Q: What chemical problem does this site pose?

A: The target, an EthD domain-containing protein from Bacillales, presents a helical stretch beside strands, with greasy side chains interspersed among charges of both signs. An antibody Fv must cover the nonpolar surface without leaving buried polar groups unpartnered. The structures and binding outcomes discussed here are all computed, with no measurement behind them.

Q: The target sequence is: MAKFIVLYEEPNDKDGFEKHYMDVHIPLVNELPDIKRTSLDRVVNADNAKSAFYLHVEIEYEDLATLNASLSSPAGQKVKEDAVNLAPFLQAPPQILITD
The starting Fv is: VH: QVQLQESGPGLVKPSETLSLTCAVSGYSISSGYLWGWIRQPPGKGLEWIGSIYYTGSAYYNPSLKSRVTISVDTSKNQFSLKLSSVTAADTAVYYCAGAEVLGQSKINWGQGTLVTVSS VL: QSVLTQPPSVSAAPGQKVTISCSGSSSNIGKRGVSWYQQLPGTAPKLLIYDNDDRASGIPDRFSGSKSGTSATLGITGLQTGDEADYYCGTSEKGTPGVFGGGTKLEIK

Predicted complex (target, then binder):
């Protein structure tokens, strides 16, 4: 199984981030093809972290090839494009991990 | 873990407004869930009425959307249903529900409350 | 009427196996996770399976789920009289987060 993991640091505008994220970004993520499982978790503590993390999102796929195909799809492009609309609310770009 | 409890009148007169509240406990209403209402007429299947993010953005079943309003009150950790202009066809068990905002395949159900529309 | 299609009923003897089908479309089952619910008479639906094939906590492994293309299947082995219930599949679709099948009545004969 392969995972696409997104870590958001504390937004500089929490209310703006939350509204856009829930109303616009989440619906776009839910259109990604071939998702096996998802999770969205709010960070409550982080030991030895150099950042004030806020939100952890995980999208699981059957394998890395399926993950890459999903992210390269038209739906994947819409998610990537909307990340630009989140930037005004954030202090830093989200950190992205791909695991296999 | 998350617990949902419906409240409201069990009897509503035709042409009036059905009004229900769902109290959410064990979890914050603003914590990554989509909240909603499902109904089941006696002896029939499940019908999704609508849902709401804690941000106030709502989605409604097209067959009902002209008559339905769902609202959230984050200060009370509650969300509500109003269904206007009811008829006998609106008699059903009403469930409040919650699903994680990503995927939305895993529904947590309330106990259900019967609402009868009768003169 | 219902967006997802299920057979109205299935039946089998105790100890046997049944499958319940759920047919949808590319806009729902084809790209969204499928769940299955058991409803005993007079009770709220109980989650059995979510994300196509994951068992909910406390659900025995004789309940299984699968998805292929735009269809999903609930499998029940080792049937017991207590399994007699209505079974619903559910998923989501763009703009419609609550998409259900019409339900299947399981009779144990």
């Amino acid at each position: 199984m392969a995972k696409f993991i997104v870590l958001y640091e504390e937004p500089n505008d929490k209310d703006g981030f939350e509204k856009h994220y829930m109303d616009v970004h989440i619906p776009l993520v839910n259109e990604l093809p071939d998702i096996k499982r998802t999770s969205l978790d709010r960070v409550v503590n982080a030991d030895n972290a150099k950042s004030a993390f806020y939100l952890h999102v995980e999208i699981e796929y059957e394998d890395l090839a399926t993950l890459n195909a999903s992210l390269s799809s038209p739906a994947g492009q819409k998610v990537k494009e909307d990340a630009v609309n989140l930037a005004p609310f954030l202090q830093a770009p989200p950190q992205i991990l791909i695991t296999d | 873990q998350v617990q949902l409890q419906e409240s409201g009148p069990g009897l509503v007169k035709p042409s009036e407004t059905l009004s229900l509240t769902c109290a959410v406990s064990g979890y914050s209403i603003s914590s990554g869930y989509l909240w909603g209402w499902i109904r089941q007429p006696p002896g029939k299947g499940l019908e999704w009425i609508g849902s709401i993010y804690y941000t106030g953005s709502a989605y409604y079943n097209p067959s009902l959307k002209s008559r339905v309003t769902i609202s959230v009150d984050t200060s009370k950790n509650q969300f509500s249903l109003k269904l206007s202009s009811v008829t006998a066809a609106d008699t059903a068990v009403y469930y409040c529900a919650g699903a994680e905002v990503l995927g939305q395949s895993k529904i947590n159900w309330g106990q259900g409350t019967l609402v009868t529309v009768s003169s | 009427q219902s967006v997802l299609t299920q057979p109205p009923s299935v039946s089998a003897a105790p100890g046997q196996k049944v499958t319940i089908s759920c047919s949808g479309s590319s806009s729902n089952i084809g790209k969204r996770g499928v769940s299955w619910y058991q409803q005993l008479p007079g009770t709220a639906p109980k989650l059995l399976i979510y994300d196509n094939d994951d068992r909910a906590s406390g659900i025995p492994d004789r309940f299984s789920g699968s998805k292929s293309g735009t269809s999903a299947t609930l499998g029940i082995t080792g049937l017991q009289t207590g399994d007699e219930a209505d079974y619903y599949c559910g998923t989501s679709e763009k703009g419609t987060p609550g998409v259900f099948g019409g339900g299947t009545k399981l009779e144990i004969k």
How are residues identified?

A: Numbering runs sequentially along each chain. Binder residues carry HC or LC, for heavy or light chain; unprefixed residues are the target's.

Q: HC Gly32 grazes Leu40 and Arg42, and LC Lys94 rests against Glu31. What does HC G32Y/LC K94A do?

A: Predicted affinity is higher, so this mutant becomes the reference. HC Tyr32 hydrogen-bonds to Glu18 and nestles among Tyr21, Leu40, Arg42 and Leu55, while LC Ala94 hardly reaches Glu31. HC Tyr53 gains bonds to Glu18 and Arg42 as HC Tyr54 loses its bond to Glu18. The new ring plausibly fills empty space, though this comparison cannot separate the mutations.

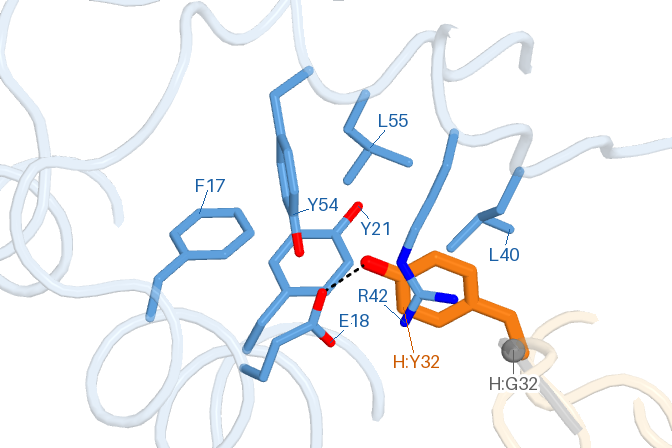
HC G32Y near Glu18, Tyr21, Leu40, Arg42 and Leu55, with the old side chain gray, the new one orange and target residues blue. Each close-up shows one of several predicted models, with close polar atoms joined by dashes; the text goes by what most predictions agree on, which may be fewer bonds.

Q: In CDR-H3, HC Leu102 lies against Ile26, Val29, Thr38 and Leu40. What about HC L102Y?

A: It is predicted to be very harmful. No reliable pose emerges, but this largely aliphatic pocket probably cannot accommodate a longer, rigid ring with a polar tip.

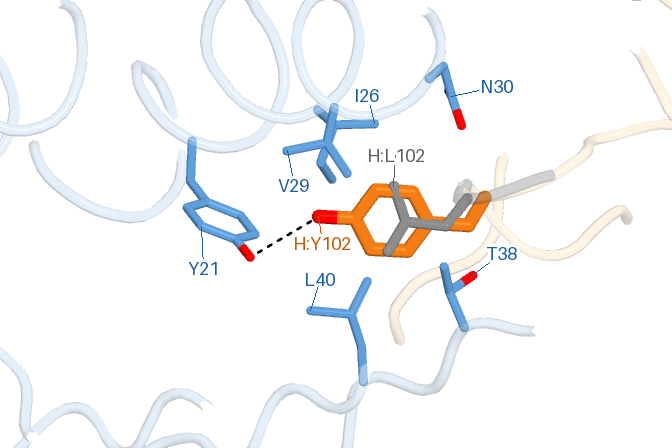
HC L102Y with Ile26, Val29, Thr38 and Leu40.

Q: HC Y54T/Q104T changes residues that only brush the target, the former at Glu18 and Arg42, the latter at Asn30. How does it fare?

A: It underperforms badly in silico. Its placement is uncertain, and such faint contacts don't explain the loss.

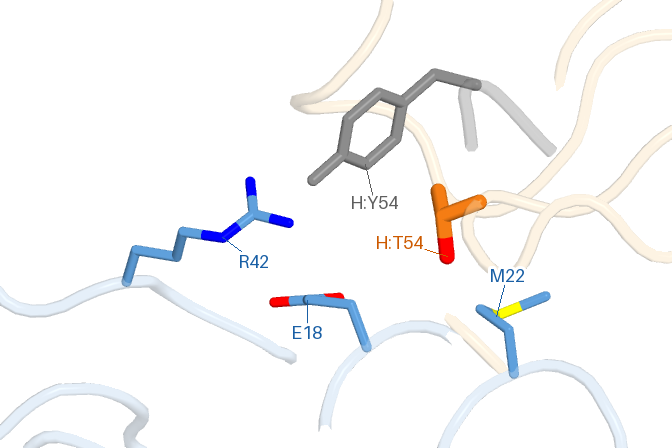
HC Y54T, overlaid on the earlier pose, with Glu18, Met22 and Arg42.

Q: HC Tyr53, in CDR-H2, hydrogen-bonds to Glu18 and Arg42 and touches Met22. What happens with HC Y53P?

A: The mutant is expected to be a much stronger binder and becomes the reference. Proline keeps only the Met22 contact, but HC Tyr32 now reaches Met22 and bonds to Arg42, and HC Tyr54 regains its bond to Glu18. Removing a bulky ring may let these neighbors settle, and proline may stiffen the loop.

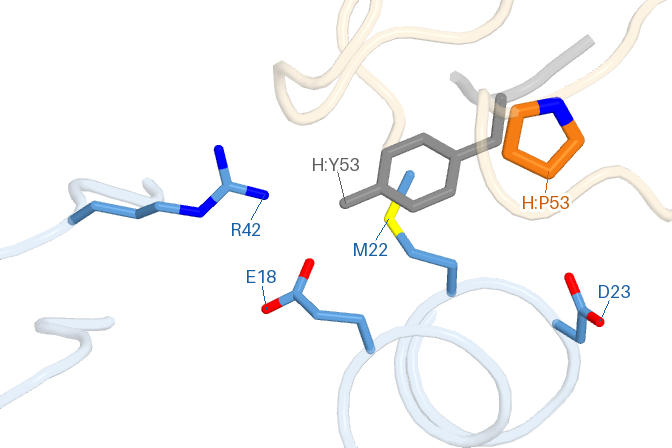
HC Y53P with Glu18, Met22, Asp23 and Arg42.

Q: HC Tyr32 now bonds to Glu18 and Arg42 and contacts Met22, Leu40 and Leu55. And HC Y32G?

A: Predicted affinity is far lower. Glycine merely skims Met22, Leu40 and Arg42. This lone reversion shows that the tyrosine matters, probably because its ring covers nonpolar surface while its hydroxyl can both donate and accept hydrogen bonds.

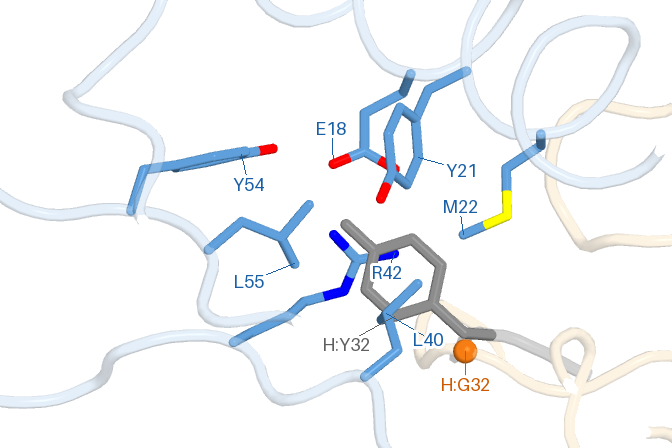
HC Y32G with Glu18, Met22, Leu40, Arg42 and Leu55.

Q: LC Arg32 lies along Asn30, bonds to its backbone and forms a salt bridge with Glu31. What of HC Y32G/LC R32H, which also removes those tyrosine contacts?

A: The pair is predicted to be severely harmful. The pose shifts, HC Gly32 makes only glancing contact, and LC His32 just hydrogen-bonds to Glu31. Losing the tyrosine could suffice, so the histidine's share is unclear.

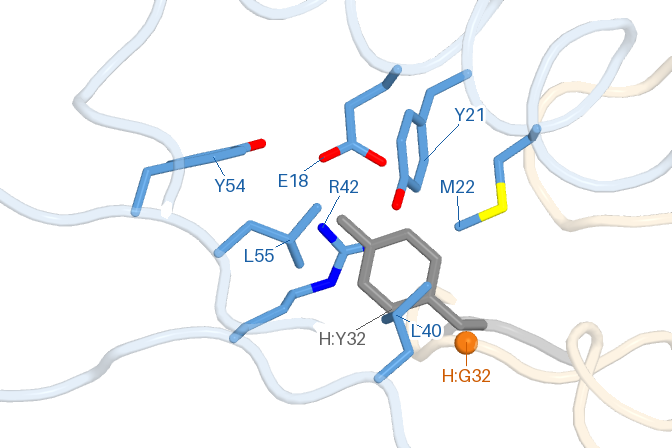
HC Y32G with Glu18, Tyr21, Met22, Leu40 and Arg42.

Q: HC Gly103 bonds to Asn30 through its backbone. What does HC G103Y change?

A: Predicted affinity is about the same, and the reference stays. Tyrosine keeps that bond, adds one to the Ile35 backbone and lies along Ile35 through Thr38. Perhaps the cost of replacing a flexible glycine offsets the extra contact.

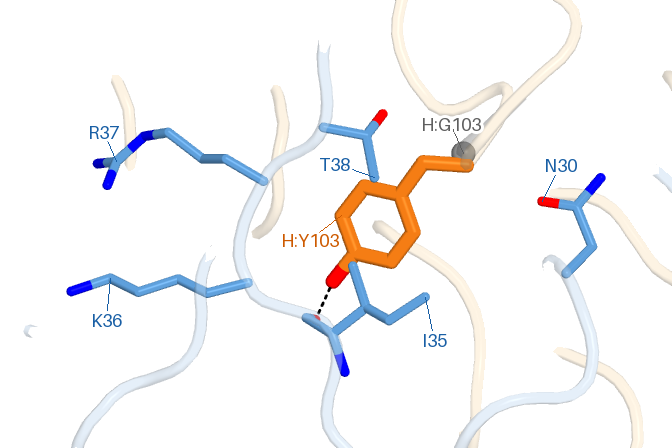
HC G103Y with Asn30, Ile35, Lys36, Arg37 and Thr38.

Q: HC Ser30, in CDR-H1, makes a backbone hydrogen bond to Arg42. How about HC S30F?

A: This mutant is expected to be a weaker binder. The bond survives, so the contacts don't explain the drop; the greasy ring may simply be left exposed.

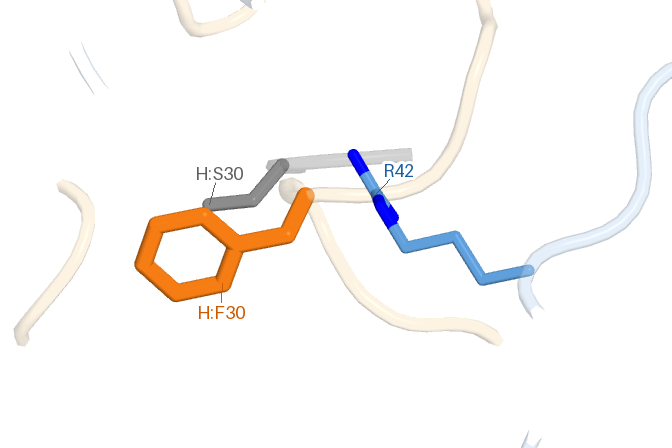
HC S30F with Arg42.

Q: What does LC R32K do, given the arginine's hold on Asn30 and Glu31?

A: It is predicted to be harmless, with no gain to carry forward. Lysine still bonds to the Asn30 backbone but lacks the salt bridge, suggesting that this bridge is dispensable.

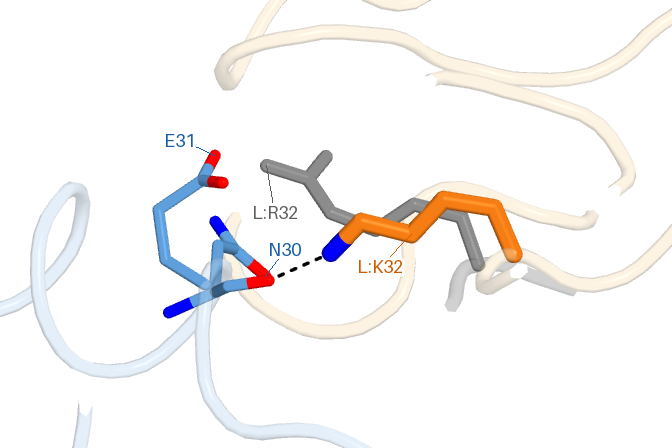
LC R32K with Asn30 and Glu31.

Q: HC Leu34 has no persistent contact with the target. What comes of HC L34Y?

A: It outperforms the reference in silico and takes its place. The tyrosine only grazes Met22 and Ile26, so it may act by edging that nonpolar patch or bracing nearby loops.

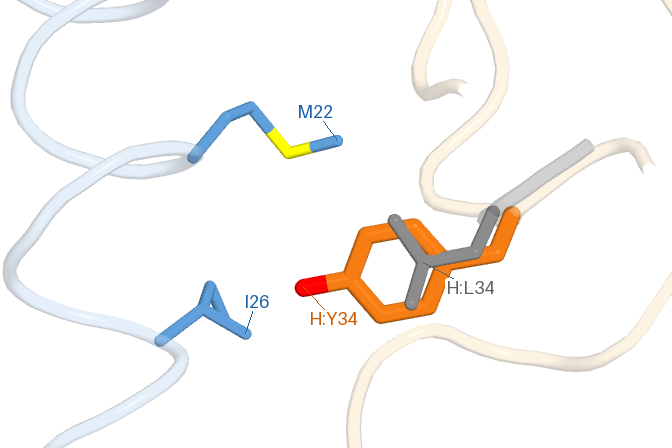
HC L34Y with Met22 and Ile26.

Q: HC Ser57 hydrogen-bonds to Lys19 and Asp23. And HC S57R?

A: It performs about equally in silico and is not kept. Arginine leans on Asp23 and bonds to its backbone, without a salt bridge, and the Lys19 bond goes. It looks like an even trade.

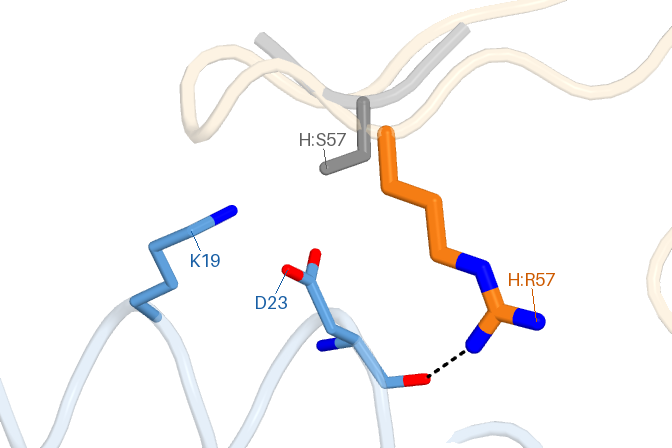
HC S57R with Lys19 and Asp23.

Q: HC Tyr54 touches and bonds to Glu18, while HC Glu100 scarcely meets Thr38. What does HC Y54K/E100W give?

A: Much lower predicted affinity. Lysine forms a salt bridge with Glu18, and tryptophan bonds to Thr38 and covers Ser39 and Leu40. However, HC Ser30 and HC Tyr32 both lose Arg42, which may outweigh those gains. Either mutation could be responsible.

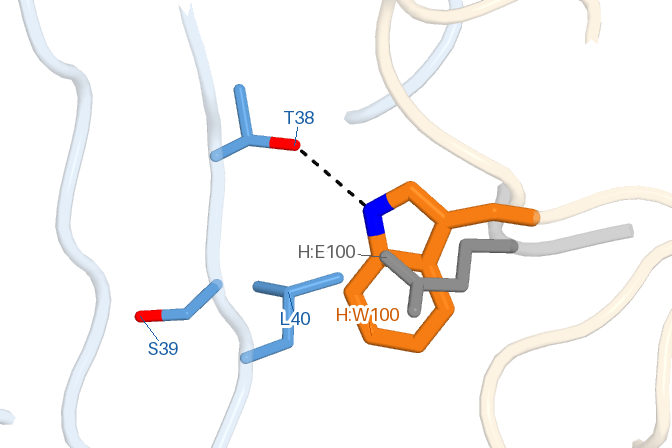
HC E100W with Thr38, Ser39 and Leu40.

Q: HC Thr55 sits against Glu18, Lys19 and Met22, and HC Val101 against Met22 and Ile26; their backbones bond to Lys19 and Asn30, respectively. What about HC T55W/V101W?

A: It is expected to be a far weaker binder. The model cannot place it with confidence; one or both tryptophans are probably too large to fit against the helix.

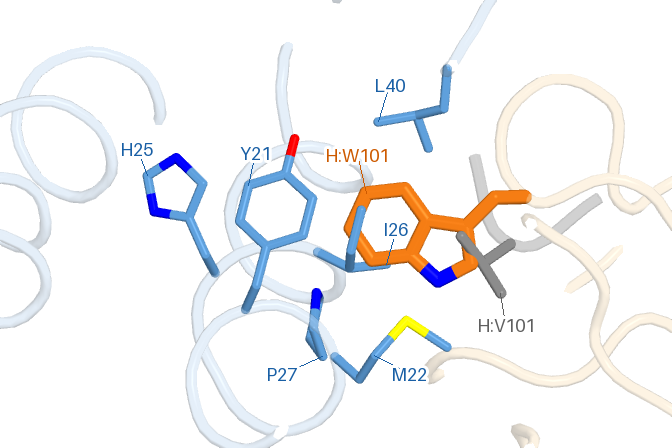
HC V101W, overlaid on the earlier pose, with Tyr21, Met22, Ile26 and Leu40.

Q: HC S30W/Y34M alters the serine bonded to Arg42 and the tyrosine brushing Met22 and Ile26. How does it compare?

A: It underperforms by a wide margin in silico. Tryptophan retains the backbone bond, while methionine finds no lasting contact. Both changes are suspect, since phenylalanine at HC 30 and leucine at HC 34 also fare worse than serine and tyrosine.

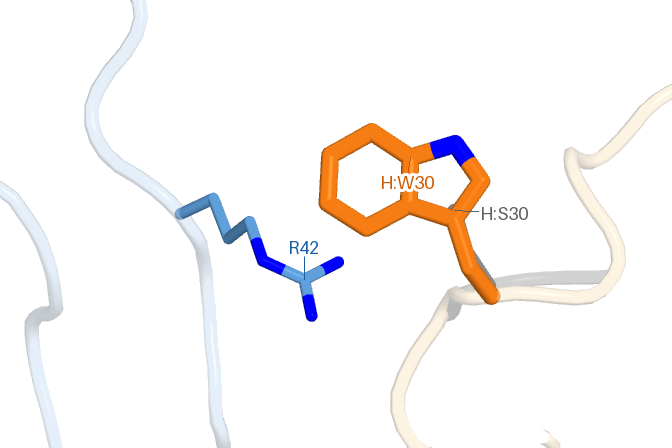
HC S30W with Arg42.

Q: HC Y32H/Y54R replaces both tyrosines bonded to Glu18, including the one reaching Tyr21 and Arg42. What follows?

A: Predicted affinity falls sharply. Histidine keeps the Glu18 bond and most of the packing but loses Tyr21 and the Arg42 bond, perhaps because it is shorter. Arginine leaves Glu18 and only skims Asp15. HC Ser30 also loses Arg42, and the blame cannot be divided.

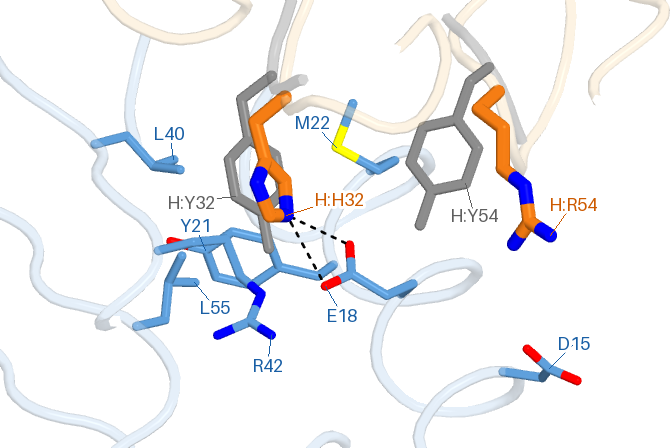
HC Y32H/Y54R with Asp15, Glu18, Tyr21, Met22 and Arg42.

Q: HC Val101 contacts Met22, Ile26 and Asn30, and LC Lys31 has a salt bridge to Glu31. What does HC V101S/LC K31Y do?

A: It is predicted to be highly harmful. Serine trades the valine's contacts for a bond to Thr38, tyrosine rests on Pro33, and LC Arg32 also loses its bridge to Glu31. Uncovering nonpolar surface and leaving Glu31 without a countercharge could both contribute.

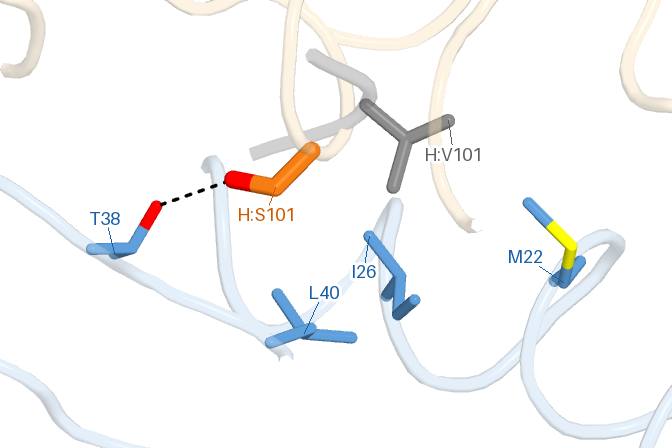
HC V101S with Met22, Ile26, Thr38 and Leu40.

Q: Which design is best overall?

A: The one carrying HC G32Y/L34Y/Y53P and LC K94A, with a confidently modelled interface and far higher predicted affinity than the start.
Its sequence is: VH: QVQLQESGPGLVKPSETLSLTCAVSGYSISSYYYWGWIRQPPGKGLEWIGSIPYTGSAYYNPSLKSRVTISVDTSKNQFSLKLSSVTAADTAVYYCAGAEVLGQSKINWGQGTLVTVSS VL: QSVLTQPPSVSAAPGQKVTISCSGSSSNIGKRGVSWYQQLPGTAPKLLIYDNDDRASGIPDRFSGSKSGTSATLGITGLQTGDEADYYCGTSEAGTPGVFGGGTKLEIK

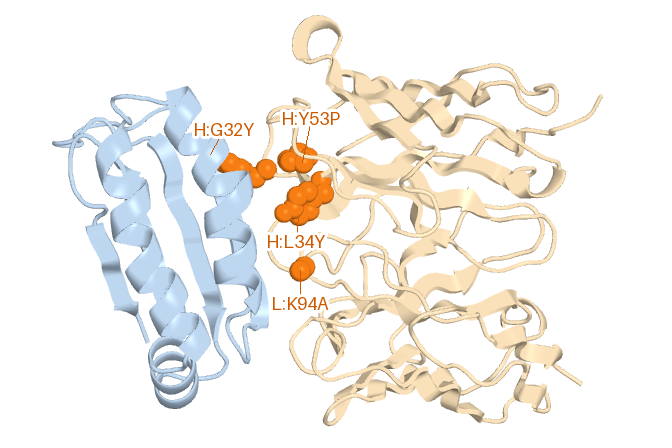
The final complex, with the target pale blue, the binder pale orange and side chains that differ from the start as orange spheres.

Q: What does this target want from a binder?

A: The predictions favor tyrosine at HC 32, bridging Glu18 and Arg42 over nonpolar surface, with proline at HC 53 and tyrosine at HC 34. They favor mid-sized aliphatic side chains on the patch around Ile26: leucine at HC 102 and, less certainly, valine at HC 101. HC Tyr54, HC Thr55 and LC Lys31 seem worth keeping, though each changes only alongside another mutation. LC Asp54 pairs with Arg37 but is untested.

There is latitude for arginine at HC 57, tyrosine at HC 103 and lysine at LC 32. The predictions disfavor aromatic bulk at HC 30 and HC 102, shrinking HC Tyr32, and gaining contacts at the expense of the bonds to Arg42 from CDR-H1.